# Changing a nanobody against the histidine biosynthesis protein HisIE

The target was the histidine biosynthesis bifunctional protein HisIE from unclassified Chloroflexota, or possibly one domain of it: MALKYDDRGLIPAIIQDDDSGEVLTLFWMNDEAVRQTAESRQVWRYSREHQKLMRKGETSGNYLNVRRVLYDCDEDALVVRVQPTGPACHTGERSCFYRELDVPQSD

The starting nanobody, numbered sequentially like the target, was: QWQLVESGGGLVQAGGSLRLSCTASGFTVSDNHIGWYRQTAGNEREWVAFISSDGDTYYADSVKGRFTISRDNAKNTVYLQMNSLKPEDTAVYYCATSALDRGRLTVYWGQGTPVTVSS

Here is the predicted structure of the unmutated complex.
Amino acid sequence: MALKYDDRGLIPAIIQDDDSGEVLTLFWMNDEAVRQTAESRQVWRYSREHQKLMRKGETSGNYLNVRRVLYDCDEDALVVRVQPTGPACHTGERSCFYRELDVPQSD
Amino acid sequence: QWQLVESGGGLVQAGGSLRLSCTASGFTVSDNHIGWYRQTAGNEREWVAFISSDGDTYYADSVKGRFTISRDNAKNTVYLQMNSLKPEDTAVYYCATSALDRGRLTVYWGQGTPVTVSS
Repeated sequence: MALKYDDRGLIPAIIQDDDSGEVLTLFWMNDEAVRQTAESRQVWRYSREHQKLMRKGETSGNYLNVRRVLYDCDEDALVVRVQPTGPACHTGERSCFYRELDVPQSD
Repeated sequence: QWQLVESGGGLVQAGGSLRLSCTASGFTVSDNHIGWYRQTAGNEREWVAFISSDGDTYYADSVKGRFTISRDNAKNTVYLQMNSLKPEDTAVYYCATSALDRGRLTVYWGQGTPVTVSS
């Protein structure tokens, strides 16, 4: 059984607070990022802009400590359950998902 | 069977240097990423540096500019050159690799090499 990466060599990883259940952010990982995340027990992502691996929190100190890594039934997405050491979003918010699209209400 | 053996640890004064070695058997260092970790008593292991299979190098901010990871494929060995050592670098240093086999990720650790940096 192997993880299925897309045509860019990446798999999406949902980052979820293991205690509260809150979805914090989404990162893209290549094979090296997945292996380093599991090995170090801190979240790593792949940056296509910089063409390198990046440890979340390297600059800010707001690391994401890994507790569990789950993969879905199609093996093409991950949920990484974490204990954050501070805000998970670079904006200073606890979660990157703090803005809401207006969804029309049904009649 | 996959094995990693660290060597080169010892006692050094602050400001000094050490070179650690991590020699692999059962696999080829150029086909795998190799990481260095360190651990102090009562704490979890912390990541220090790694070299990817394609040769890219990565460092924790606490060691950037002072530590250099490198690889000698002919000797199947990864090195950690530690310069400008500080008392805070005192730890047992481990090298590690990982393999994904049949959906199971296994991390292989060496036995560790102790480093003491005196003030």

All structures and effects on binding were computed rather than measured, with each outcome reflecting how a predicted interface was judged.

1. The predictions suggested that H33W+F50M+Y58L+T97R left affinity far lower than at the start. Binder H33 had hydrogen-bonded to target E39, while binder F50 and Y58 lay against target W44 and L53. The mutant could not be placed reliably, perhaps because both patches were disturbed at once.

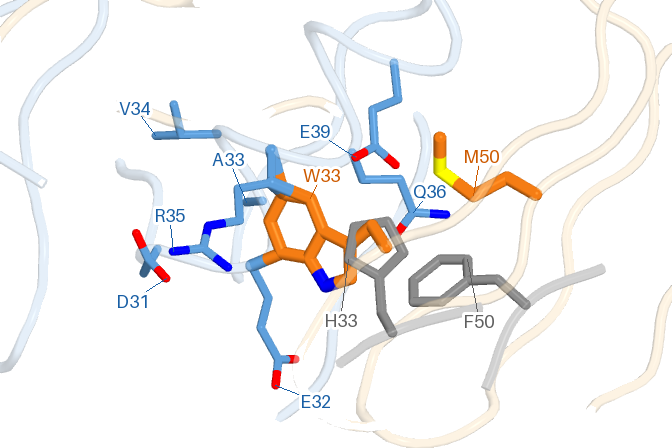
H33W+F50M near target E32, R35, Q36 and E39, with old side chains gray, new ones orange and target residues blue. Only one of the repeated predictions is pictured each time, with dashes for its possible hydrogen bonds; the text counts only contacts that most of the models share.

2. With H33D+S52R+Y58I+L105Q, predicted binding came out far weaker than for the running best, still the starting design. No dependable pose emerged. Aspartate may have repelled target E39, and glutamine put a polar group where binder L105 had rested on target R35 and A38.

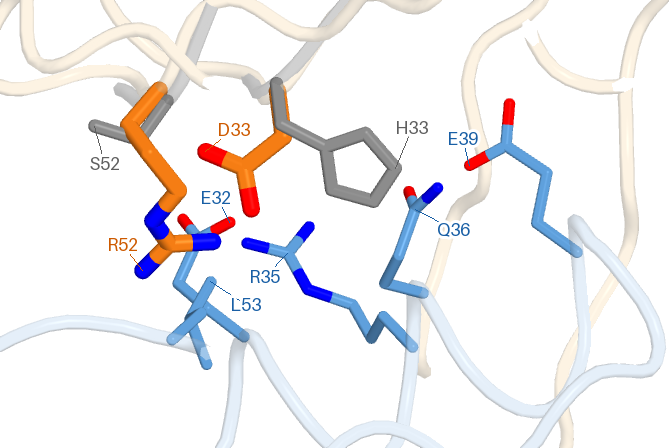
H33D+S52R laid onto the earlier pose, near target E32, R35 and E39.

3. Against the target, the F50N+Y58S mutant was predicted to perform far worse than the running best. Its placement was uncertain, but small polar side chains probably could not replace the aromatic rings covering target W44 and L53.

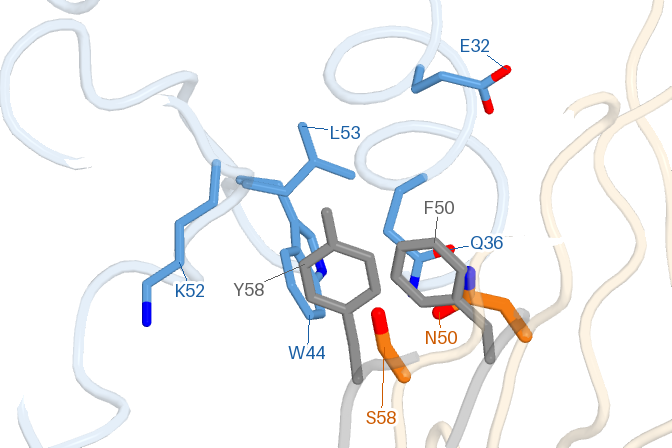
F50N+Y58S beside target Q36, W44 and L53.

4. I34V+S52T appeared to leave predicted affinity higher, and this mutant became the running best. Binder S52 had only grazed target E32, whereas threonine, with its extra methyl group, packed against it. Binder H33 traded its contacts with target E39 for target E32 and Q36, and binder Y58 lost its packing with target W44. Position 34 made no steady contact in either form, although an indirect contribution remained possible.

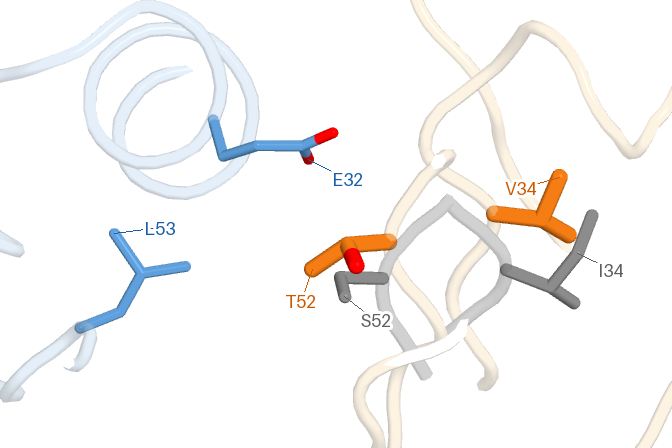
I34V+S52T with target E32 and L53.

5. With H33K+Y58I+S98Y+A99D, modelled binding came out much weaker than for the running best. Binder S98 had hydrogen-bonded to target R35 and E39, and binder Y58 to the backbone of target L53. A bulky ring at 98 and the loss of the hydroxyl at 58 could have broken these links, but there was no trustworthy pose to confirm it.

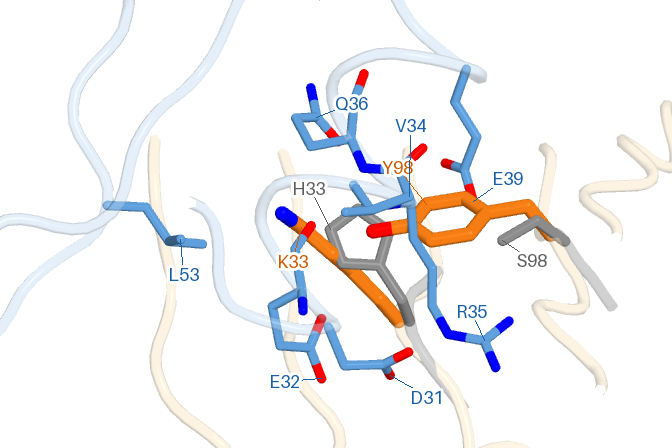
H33K+S98Y laid onto the earlier pose, near target E32, R35, Q36 and E39.

6. The T52Q+Y58V+L100H+G103S mutant performed far worse than the running best in the predictions and found no clear placement. It removed the ring lying on target K52 and L53 and the leucine against target M1 and A2. It also replaced a glycine whose backbone bonded to target Y71, possibly restricting the CDR3 loop.

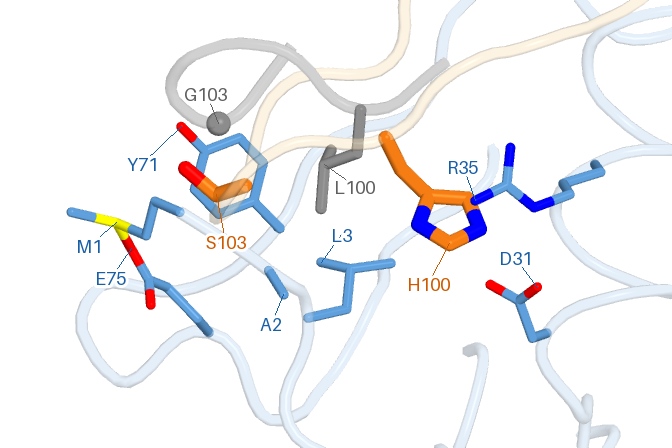
L100H+G103S laid onto the earlier pose, near target M1, A2 and Y71.

7. Y58N+S98N seemed to leave computed affinity far lower, with the pose unresolved. Asparagine can form hydrogen bonds, but it may have been too short at 58 to reach the backbone of target L53, or too large at 98 to fit beside target R35 and E39.

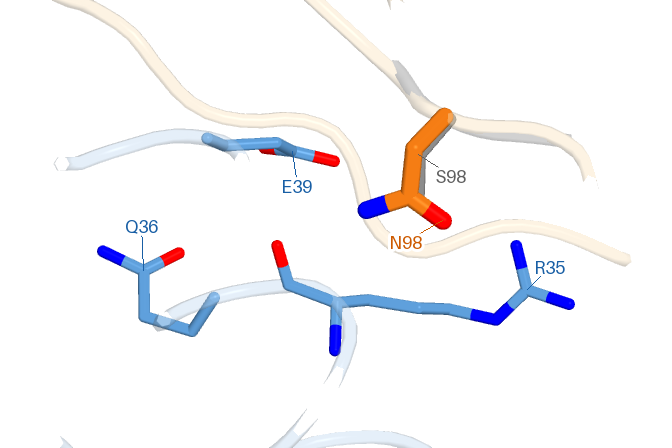
S98N laid onto the earlier pose, near target R35, Q36 and E39.

8. With G35Y+A96V, predicted binding came out far weaker than for the running best. Both small binder residues had only brushed target E39. The mutant gave no reliable complex, and its added bulk may have crowded the target helix or the nanobody's own fold.

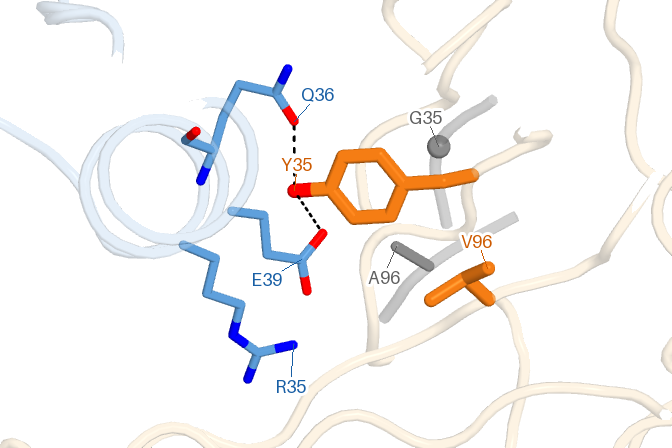
G35Y+A96V beside target R35, Q36 and E39.

9. Against the target, the S53N+T97I mutant was computed to fare much worse than the running best. Binder S53 had held target E32 through both backbone and side-chain hydrogen bonds, while binder T97 scarcely met target E39. Losing the serine hydroxyl was one possible cause, though the new pose was too uncertain to tell.

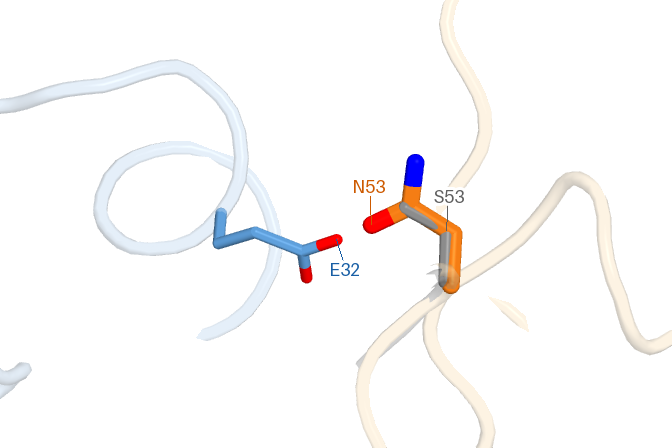
S53N laid onto the earlier pose, beside target E32.

10. G35K+F50S appeared to leave predicted affinity far lower. The lysine formed salt bridges with target E32 and E39, and the serine hydrogen-bonded to target E32. However, the pose shifted, position 50 lost its packing on target Q36, W44 and L53, and binder H33 let go of target Q36. The new charge pairs apparently could not make up for the original fit.

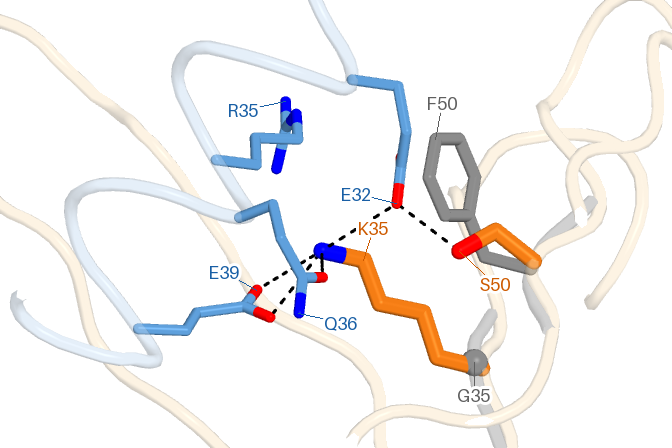
G35K+F50S near target E32, Q36 and E39, with the old binder laid onto the new pose.

11. With H33K+D101E, modelled binding came out stronger than for the running best, and both changes were carried forward. Like histidine, lysine lay along target E32, R35 and Q36, but it added a salt bridge to target E39, which also gained a hydrogen bond from binder Y37. Position 101 had no steady contact before or after, so the flexible, positive lysine was the likelier contributor, although it was not tested alone.

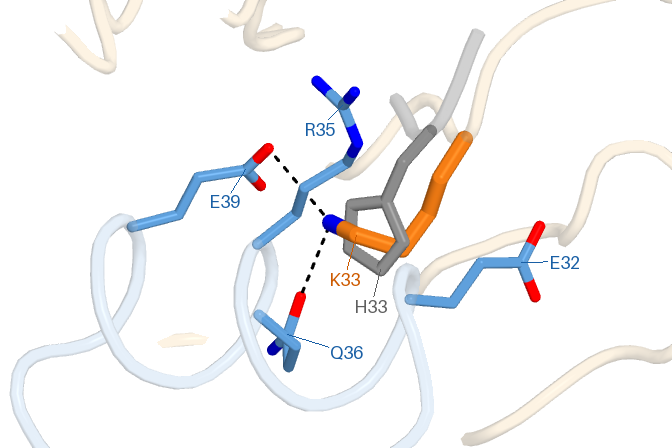
H33K beside target E32, R35, Q36 and E39.

12. The T28A+A99Q+L100I+L105V mutant was predicted to perform better than the running best and took its place. Binder L100 had rested on target A2, while isoleucine also reached target V34 and R35. Valine at 105 kept target A38 but gave up R35. Position 28 still lacked steady contact and 99 remained marginal, suggesting that the gain came from a better hydrophobic fit of CDR3 against the helix.

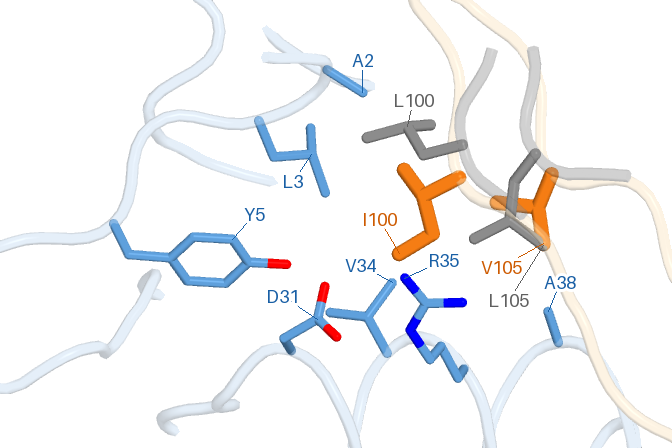
L100I+L105V beside target A2, V34, R35 and A38.

13. D31E+S53K seemed to leave predicted affinity about where it was, and neither change was kept. Position 53 lost its side-chain hydrogen bond to target E32 but retained the backbone one, and binder K33 stopped packing against target R35. Binder position 31 made no steady contact. The serine hydroxyl thus looked dispensable here, making its loss an incomplete explanation for mutant 9.

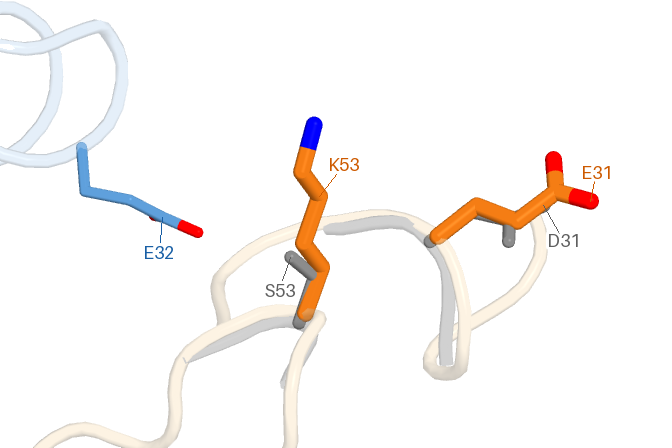
D31E+S53K with target E32.

14. With F50E+T97K, computed binding came out far weaker than for the running best, and no convincing pose was found. Glutamate put a charge where phenylalanine had covered target W44 and L53, probably a costly place to bury one. The effect of lysine at 97, previously a marginal contact, was unclear.

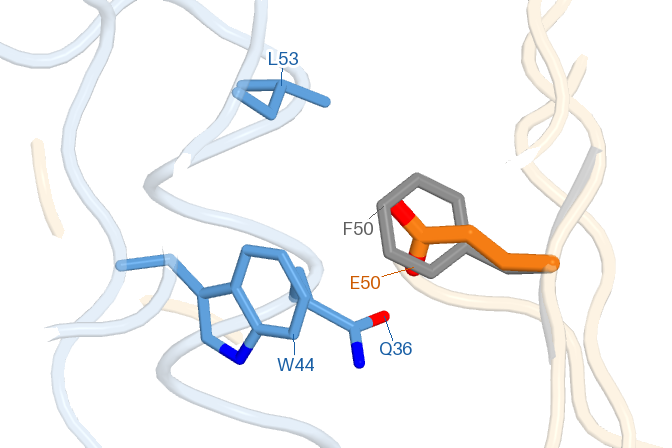
F50E laid onto the earlier pose, near target Q36, W44 and L53.

15. Against the target, the K33H+S53R+I100L+V105L mutant was predicted to do far worse than the running best. Histidine hydrogen-bonded to target E32 and E39 but lacked the salt bridge, and binder Y37 switched its bond from target E39 to the backbone of target S40. Leucine at 100 met target L3 instead of A2, V34 and R35, while arginine at 53 kept only the backbone bond to target E32. These losses supported the readings of mutants 11 and 12 without isolating a cause.

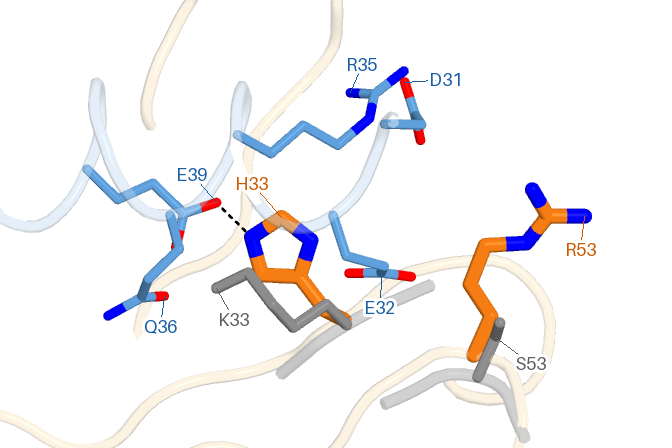
K33H+S53R beside target E32, R35, Q36 and E39.

16. F50W+Y58E+Q99W+R102H appeared to leave modelled affinity far lower. Tryptophan at 50 kept the same partners, and position 99 remained marginal. Glutamate at 58 gained a salt bridge with target K52 but lost the packing and backbone bond at target L53. Histidine at 102 touched target M1 instead of pairing with target E75, and binder S53 lost its bonds to target E32. Together, the losses probably outweighed the new contacts.

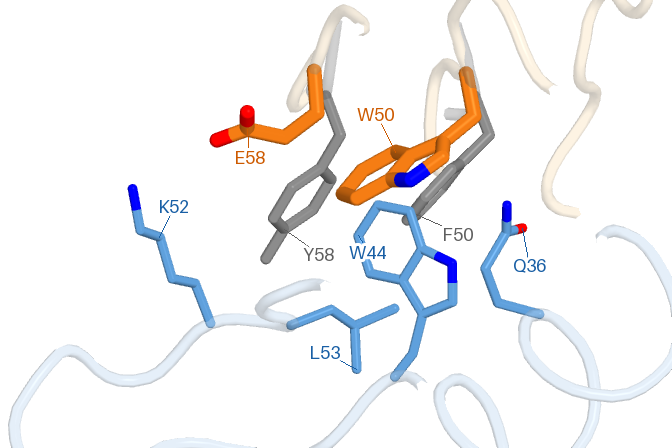
F50W+Y58E beside target Q36, W44, K52 and L53.

17. With R102M+V105A, predicted binding came out much weaker than for the running best. The mutant had no reliable placement, but neutral methionine could not keep the salt bridge to target E75, and alanine offered less surface to target A38. Either loss may have mattered.

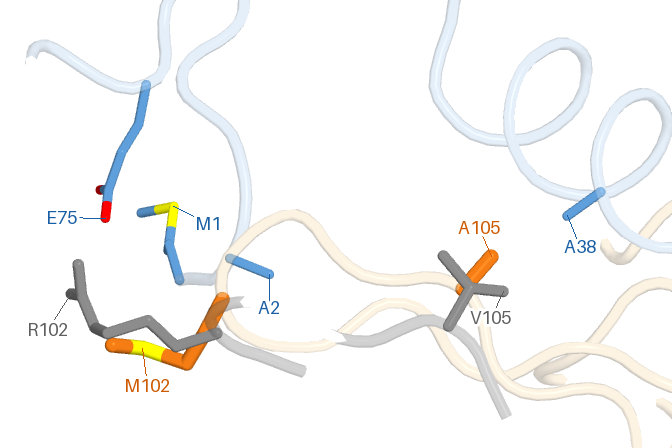
R102M+V105A laid onto the earlier pose, near target A38 and E75.

The best design overall was mutant 12, which carried T28A+H33K+I34V+S52T+A99Q+L100I+D101E+L105V. Its interface was modelled with confidence, and it was predicted to bind far better than the start: QWQLVESGGGLVQAGGSLRLSCTASGFAVSDNKVGWYRQTAGNEREWVAFITSDGDTYYADSVKGRFTISRDNAKNTVYLQMNSLKPEDTAVYYCATSQIERGRVTVYWGQGTPVTVSS

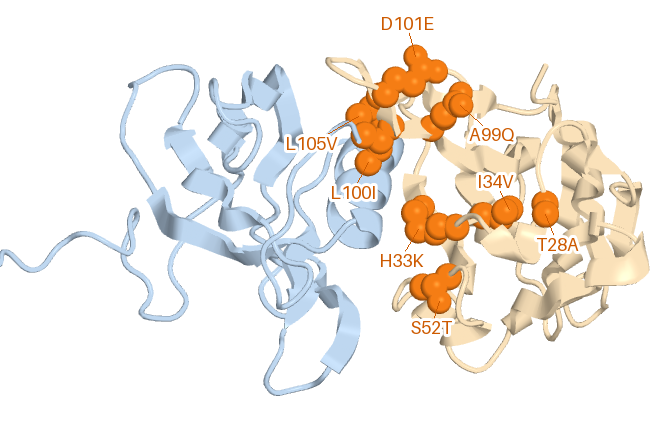
The final complex, with the target pale blue, the binder pale orange and side chains that differ from the start as orange spheres.

Along the target helix bearing E32, Q36 and E39, the predictions favored a positive lysine at binder position 33, supported by hydrogen bonds from binder Y37, S53 and S98 and packing from T52. In CDR3 they favored branched hydrophobic residues, I100, V105 and V107, against the same helix, with binder R102 paired to target E75. The target strands around W44 and L53 were best covered by the binder's aromatic W47, F50 and Y58.

The predictions argued against replacing binder F50 or Y58, enlarging binder G35, T97 or S98, or trading aromatic packing for new salt bridges. Because every mutant combined changes, these preferences remained inferences about individual positions.